# Editing a minibinder against an Acinetobacter DUF4747 family protein

The target is a DUF4747 family protein from Acinetobacter, possibly a single domain of it.

Target sequence: MKNEKFLEKQGTYTYTGYNLTIHPHKTPEVYIDFFEFILKEKFFLSTGFRTYHLALHDLNYLDINNKLTGLYGSLVRYENLLPSQFIDLNTGKTPEDLKLNIASNIKYKPTFFHFIFFPENHKIIFELENERSTISYNVVLQFFKKILDSDKFKVKFTSGEVHT

Starting binder: LTEEEKEEIREILQAAFVFLIRNGGKQTVVRLPLVKGRSEEDQRAYVERAVAELQDQYGVRFTPRFERDGDDLVLVVEKSA

Structure prediction before any mutation:
């Protein structure tokens, strides 16, 4: 029992898969272009009453000499750094007149959720749970749906679908 | 196991290896649905072979352990010393 509870809490739960299809496509290389496009265009999704944001953090290849072997990376969930996330221990309240002099590209509380994508099978496998955090499969699905619905995507690609 | 069933299992295992390595953790838990119409023993045997091949691919040592949970074969993958 102790070991079973330990394993469940400390393990990565890894077998939630998605199918991603881009139309029309004649070769699997379109999926390489798609993920590189996501990273280049810096797409993000806001959730949780806009408290949380999700973006593609990095993109790597299982075999640099044959990118169709597989690609992997992480989604980063982060927050904007806001005065409301601070407390004045003398008053027990949010600090009055707190001014943050941090560049707008600096984000708060990053959590990473790993994925791997197999271009020839159109399958994305996501880490939805790790030792510190969970993310719902629907939030990940909505991230890709937002990209597929965007004008930038439609200009460069024709159409696409994502589902479980 | 069909070639398609084998490939799906290998993809899940490959994801687990990549995720474990990138997380820097000591272990991870992988849930593999039991393939309908196949014996648990046959699926375990294939998983053990696939793990061995993936260890060679990534140059690391992992020791699989198996547990049964309903219709799932639960695999614990641990980094070996």
């Amino acid at each position: 029992m102790k070991n079973e509870k330990f394993l469940e809490k400390q393990g990565t739960y890894t077998y939630t898969g998605y199918n991603l299809t881009i139309h029309p496509h004649k070769t699997p290389e379109v999926y390489i272009d798609f993920f590189e496009f996501i990273l280049k265009e810096k797409f993000f999704l806001s959730t949780g009453f806009r408290t949380y944001h999700l973006a593609l953090h990095d993109l790597n290849y299982l075999d640099i000499n044959n990118k169709l072997t597989g690609l992997y990376g992480s989604l980063v969930r982060y927050e904007n750094l806001l005065p409301s996330q601070f407390i004045d221990l003398n008053t027990g309240k949010t600090p009055e007149d707190l001014k943050l002099n941090i560049a707008s590209n600096i984000k708060y509380k990053p959590t990473f959720f790993h994925f791997i994508f197999f271009p020839e099978n159109h399958k994305i496998i996501f880490e939805l749970e790790n030792e510190r955090s969970t993310i719902s499969y629907n939030v990940v699905l909505q991230f890709f749906k937002k990209i597929l619905d965007s004008d930038k995507f439609k200009v460069k690609f024709t159409s696409g679908e994502v589902h479980t | 196991l069909t070639e398609e069933e084998k490939e799906e299992i290998r993809e899940i295992l490959q994801a687990a290896f990549v995720f474990l390595i990138r997380n820097g953790g000591k272990q991870t838990v992988v849930r593999l649905p039991l393939v309908k119409g196949r014996s648990e023993e046959d699926q375990r045997a294939y998983v053990e072979r696939a793990v061995a091949e993936l260890q060679d691919q990534y140059g690391v040592r992992f020791t699989p352990r198996f547990e049964r949970d309903g219709d799932d074969l639960v695999l614990v993958v641990e980094k070996s010393a």

All structures and effects on binding here are computed rather than measured, and each outcome reflects how a prediction scored the interface.

## Mutant 1

E7Q+E11Q ranks higher than the starting binder and becomes the template, the design that receives further edits. Both edits neutralize acids on the binder's first helix. Q11 gives up a salt bridge to target K123 but still lies against F118 and hydrogen-bonds to N121. Q7 grazes target E120 as well as N121, and binder T28 gains a hydrogen bond to the backbone of target G11. Removing negative charge near E120 may help, though neither edit is tested alone.

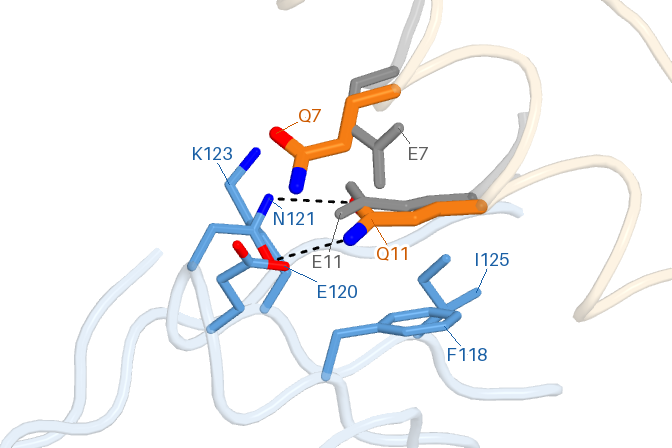
E7Q and E11Q near target F118, E120, N121 and K123, with old side chains gray, new ones orange and target residues blue. Dashes in these pictures mark polar contacts in a single prediction; the text counts only contacts that most of the models share.

## Mutant 2

E8K+V18I comes out behind, so the template stands. On the first helix, position 8 only brushes target K123 before and after, while I18 keeps the contact with target Y72 and adds L62. Placing one lysine near another may be unfavorable, but the contacts do not clearly explain the drop.

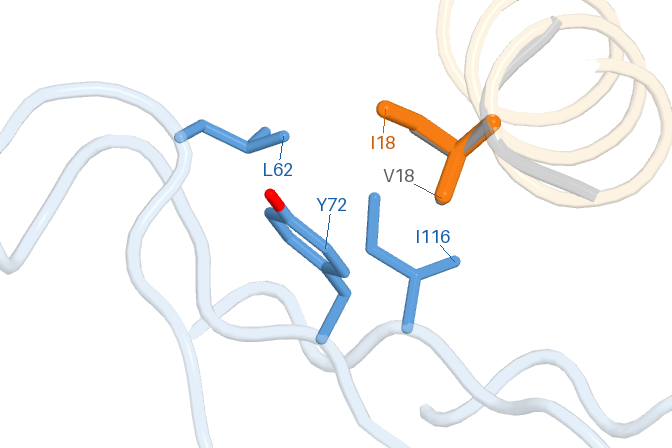
V18I beside target L62, Y72 and I116.

## Mutant 3

V18L+N23L is far inferior by the score. L18 trades target Y72 for L62. Further along the helix, L23 rests against target H114 but cannot make the hydrogen bonds that N23 made to H114 and E127. The binder moves, gaining some contacts while its F19 leaves target I116 and E127 and its R22 loses a hydrogen bond to H114. Covering polar target groups with a purely nonpolar side chain is one plausible cost.

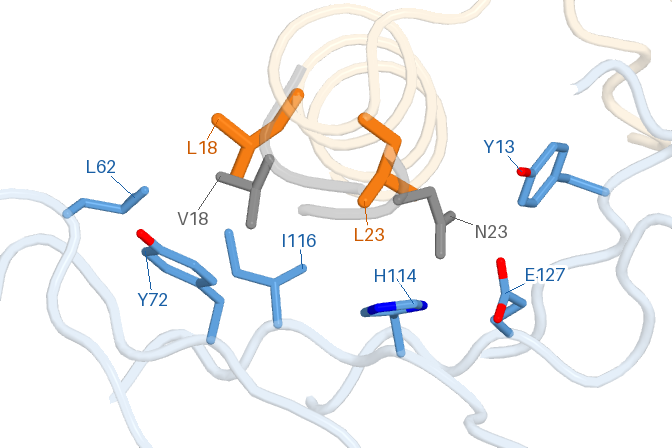
V18L and N23L among target L62, Y72, H114 and E127.

## Mutant 4

Q11V+Q14G ranks much lower. In the template, binder Q11 and Q14 both lie against target F118, with Q11 also bonding to N121 and Q14 touching L62. The mutant cannot be placed reliably on the target, so its contacts are unknown. Glycine removes a side chain entirely, and both new residues are poorer helix formers than glutamine, which may unsettle the first helix.

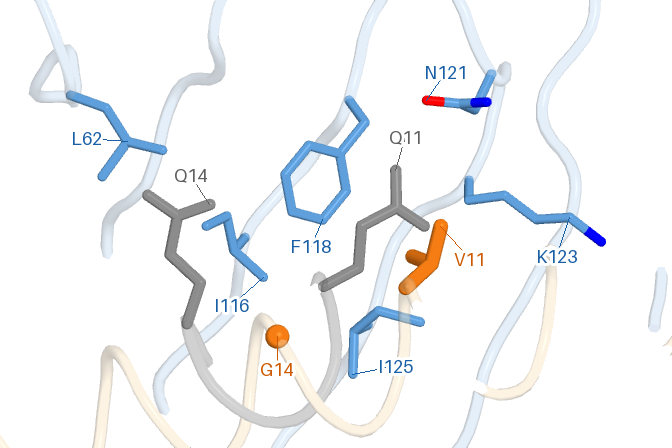
Q11V and Q14G near target L62, F118 and N121.

## Mutant 5

With F19M+R31K, the design falls far behind. Binder F19 sits on the first helix and spreads its ring across target Y13, H114, F115, I116, I125, F126 and E127. M19 retains only H114 and I116. On the first strand, K31 skims target T12 and Y13, where R31 had no lasting partner. The binder repositions, and its V29 forms a backbone hydrogen bond with target Y13. A flexible methionine probably fills this broad site less well than a flat ring.

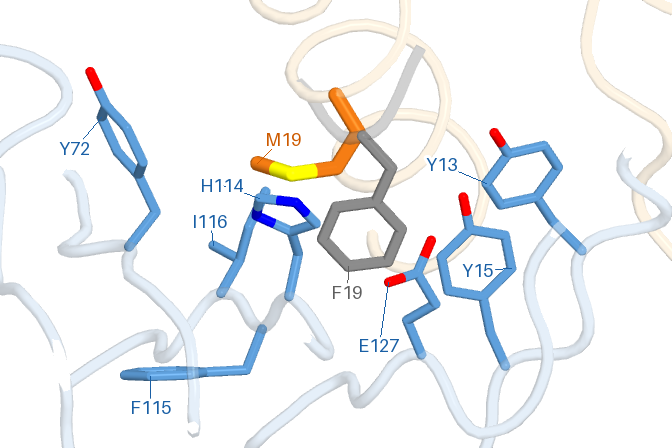
F19M with target Y13, H114, F115, I116 and E127.

## Mutant 6

N23Y+K26R+T28R is superior by the score and becomes the template. Binder N23 hydrogen-bonded to target H114 and E127. Y23 instead bonds to D58 and N60 and lays its ring against Y72, G73 and H114. On the first strand, R28 keeps the contact with target Y13 and forms a salt bridge with E127, where T28 had bonded to the G11 backbone. R26, in the loop, just reaches target Q10.

As the binder resettles, its R22 exchanges links to target D58 and H114 for a hydrogen bond to Y72, and its Q7 bonds to target E120. Tyrosine's combination of ring and hydroxyl seems suited to this partly polar surface, and arginine complements E127, but the gain belongs to the edits as a group.

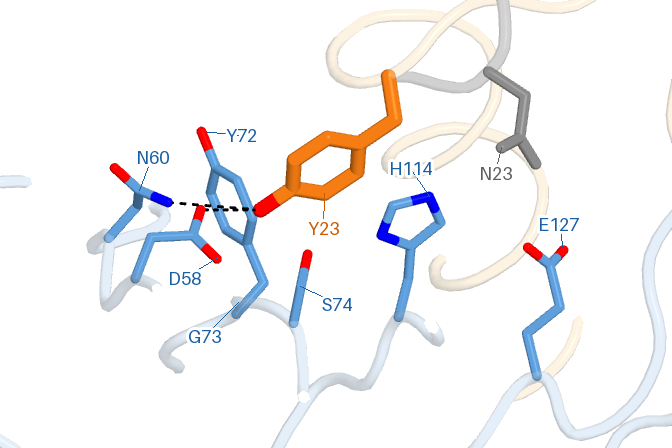
N23Y among target D58, N60, Y72, G73 and H114.

## Mutant 7

A15D+R28K ranks far below the template, and the prediction finds no dependable placement for it. Binder A15, on the first helix, lightly contacts target Y15, I116 and I125, so aspartate would bring a charge into largely nonpolar surroundings. K28 keeps its positive charge but lacks the flat guanidinium group of R28, which meets target Y13 and E127. Either edit could be responsible.

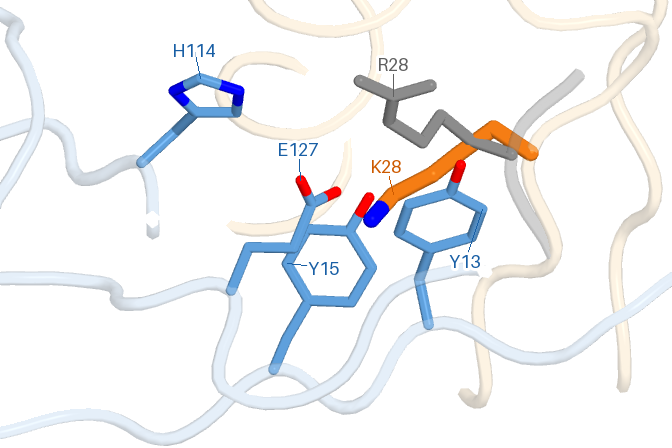
R28K near target Y13 and E127, with the mutant laid onto the template's pose.

## Mutant 8

Q11R+F19K is also far inferior by the score. R11 stays against target F118 and reaches I125, but loses the N121 hydrogen bond and brings positive charge close to K123. K19 keeps target H114 and forms a salt bridge with E127, while abandoning Y15, F115 and I116. Binder R28 loses its own bridge to E127. The new ion pair thus only replaces an existing one, and probably cannot repay the lost aromatic packing.

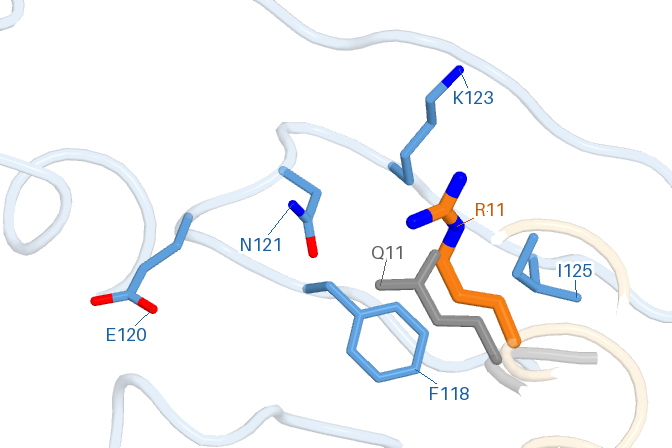
Q11R beside target F118, N121, K123 and I125.

## Mutant 9

Q11A+V29A ranks about level, and the template is kept. A11 gives up target F118 and N121 but touches I125. On the first strand, A29 swaps contacts with target G11 and T12 for a backbone hydrogen bond to Y13. Binder A15 and V18 gain target I125 and I116, respectively. Neither original side chain appears essential, although gains and losses may be cancelling.

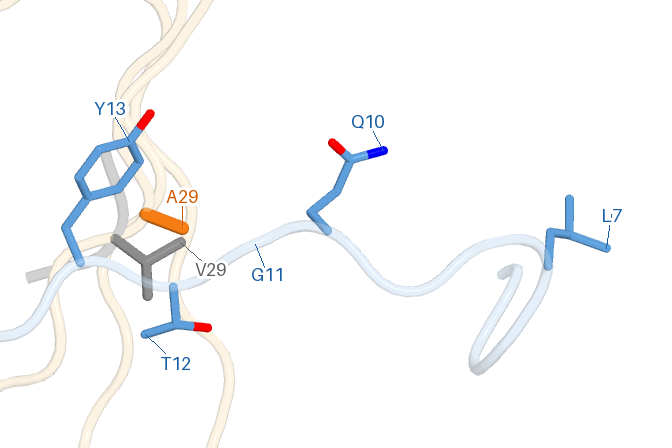
V29A next to target G11, T12 and Y13.

## Mutant 10

Q11R+F19K+Q27A comes out far behind. As in mutant 8, R11 approaches the like-charged target K123, K19 pairs with target E127, and binder R28 loses that partner. The additional edit trims a first-strand side chain that only skimmed target Q10, G11 and Y13. It brings no rescue, even though binder A15 now contacts target H114, I116 and I125.

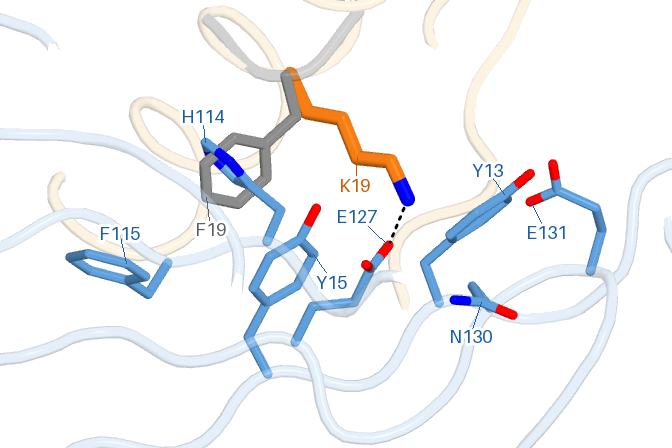
F19K with target Y15, H114, F115 and E127.

## Mutant 11

Y23S+R26I ranks lower. S23 merely grazes target H114, losing the tyrosine's hydrogen bonds to D58 and N60 and its packing against Y72 and G73. I26 lies loosely near target Q10, E131 and R132. The binder shifts, and its R22 returns to target D58 while V18 leaves L62. Serine has a hydroxyl but is presumably too short to deliver it to the same partners.

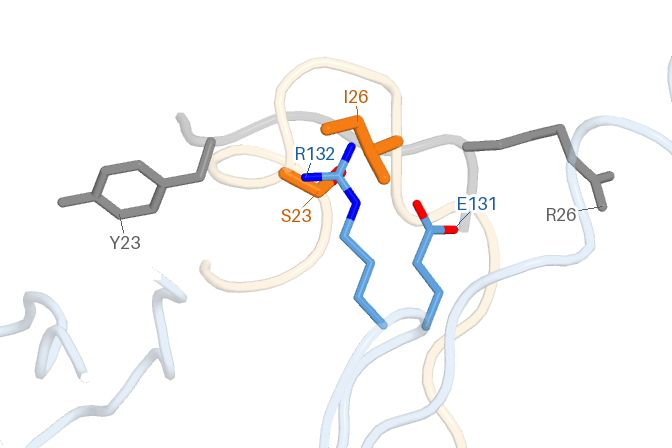
Y23S and R26I with target E131 and R132, the old binder laid onto the new pose.

## Mutant 12

Q11E+Y23N+V76T lands far behind the template. E11 restores the salt bridge to target K123 and keeps F118 and N121. N23 bonds to target H114 but leaves D58, N60, Y72 and G73. Position 76, on the third strand, has no lasting target contact in either form. The binder moves, and its F19 loses target I116. Reversing these earlier edits may account for the drop, and the recovered salt bridge does not offset it.

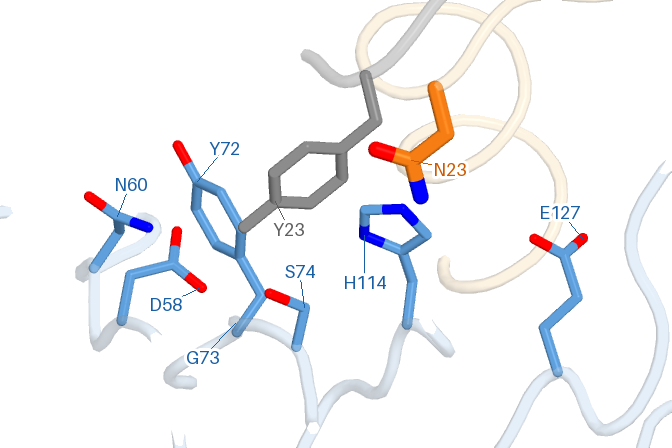
Y23N near target D58, N60, Y72 and H114.

## Mutant 13

F19Y+Q27L+E67K is much inferior by the score. Y19 adds only a hydroxyl, yet retains just target H114 from the phenylalanine's partners. L27 settles against target Q10, while K67, on the second strand, loses a faint contact with target F6 and L7. Binder R28 also stops packing against target E127. The site around position 19 may have no room for the hydroxyl, though the other edits could contribute.

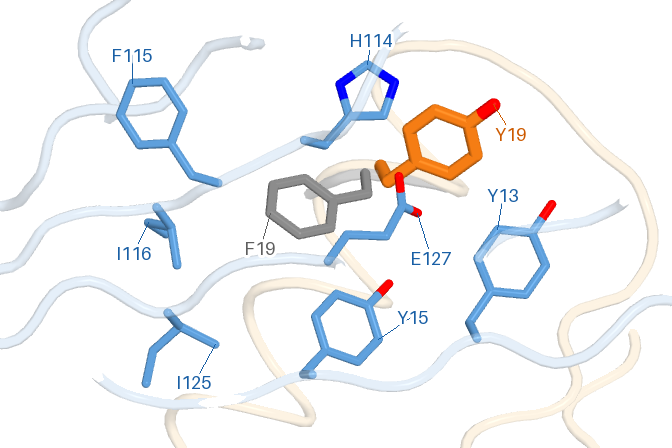
F19Y among target Y15, H114, F115, I116 and E127.

## Mutant 14

Q11S+F19I ranks below the template. S11 exchanges target F118 and N121 for I125, much as A11 did. I19 holds target H114 and E127 but loses Y15, F115 and I116. Since a small residue at 11 was tolerated in mutant 9, the missing ring is the likelier cause. Being nonpolar does not seem sufficient at 19.

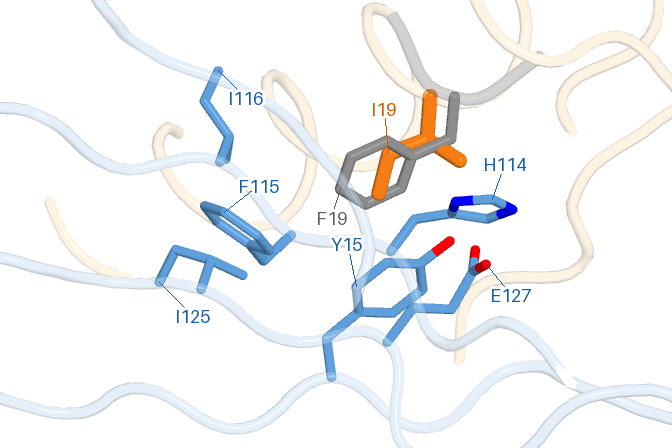
F19I with target Y15, H114, F115, I116 and E127.

## Mutant 15

R22V+Y23H+D69G comes out behind. V22 still touches target Y72 but cannot hydrogen-bond to it. H23 lies against target H114 and bonds to it, without reaching D58 or N60. G69, on the second strand, loses a slight contact with target L7. The shorter histidine seems unable to span the tyrosine's site, though its effect cannot be separated from the others.

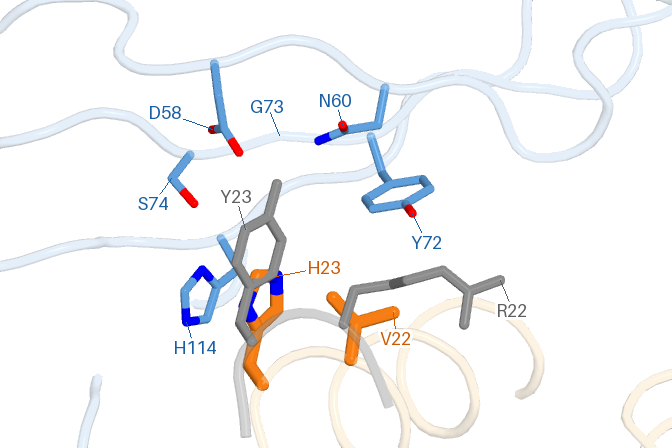
R22V and Y23H beside target D58, N60, Y72 and H114.

## Mutant 16

R26K+Q27K+E67V ranks about the same, leaving the template in place. K26 loses its light contact with target Q10, K27 still skims target Q10 and Y13, and V67 no longer brushes target F6 and L7. These peripheral positions appear permissive. Tolerating the return to K26 also suggests that mutant 6 owes more to Y23, R28 or both.

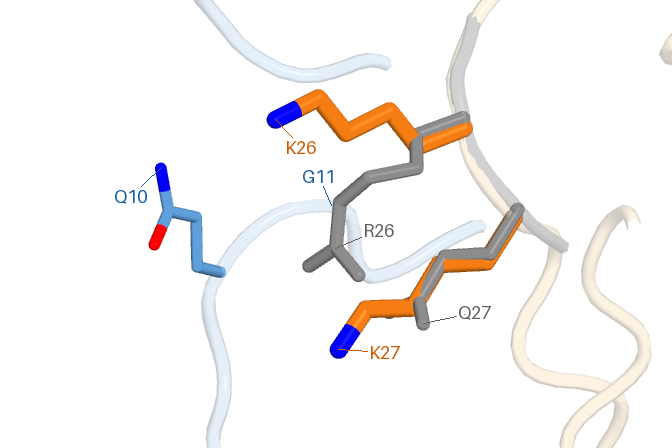
R26K and Q27K near target Q10 and G11.

## The final design

The best design is mutant 6, carrying E7Q+E11Q+N23Y+K26R+T28R. It ranks far higher than the starting binder, and its interface is predicted with confidence.

Final sequence: LTEEEKQEIRQILQAAFVFLIRYGGRQRVVRLPLVKGRSEEDQRAYVERAVAELQDQYGVRFTPRFERDGDDLVLVVEKSA

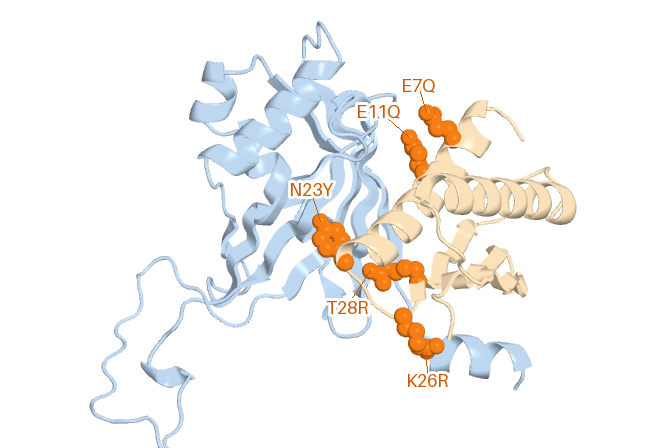
The whole final complex, with the target pale blue, the binder pale orange and side chains that differ from the start as orange spheres.

## What this target wants from a binder

The predictions favor a helix presenting phenylalanine at 19 to target Y15, H114, F115, I116 and E127, and tyrosine at 23 to target D58, N60, Y72, G73 and H114. Every mutant replacing either ring ranks lower, though always with other edits present. Beside them, the favored binder has a compact V18 against target L62 and Y72, R22 bonding to target Y72, and R28 on the first strand meeting target Y13 and E127.

Earlier in the helix, the predictions favor neutral glutamines at 7, 11 and 14, facing target F118, E120 and N121, although alanine at 11 can be accommodated. Binder positions 26, 27, 29 and 67 show some freedom. They disfavor designs with a charge at 11 or 15, glycine at 14, or a larger aliphatic side chain at 18, and those that gain a salt bridge while surrendering an aromatic contact.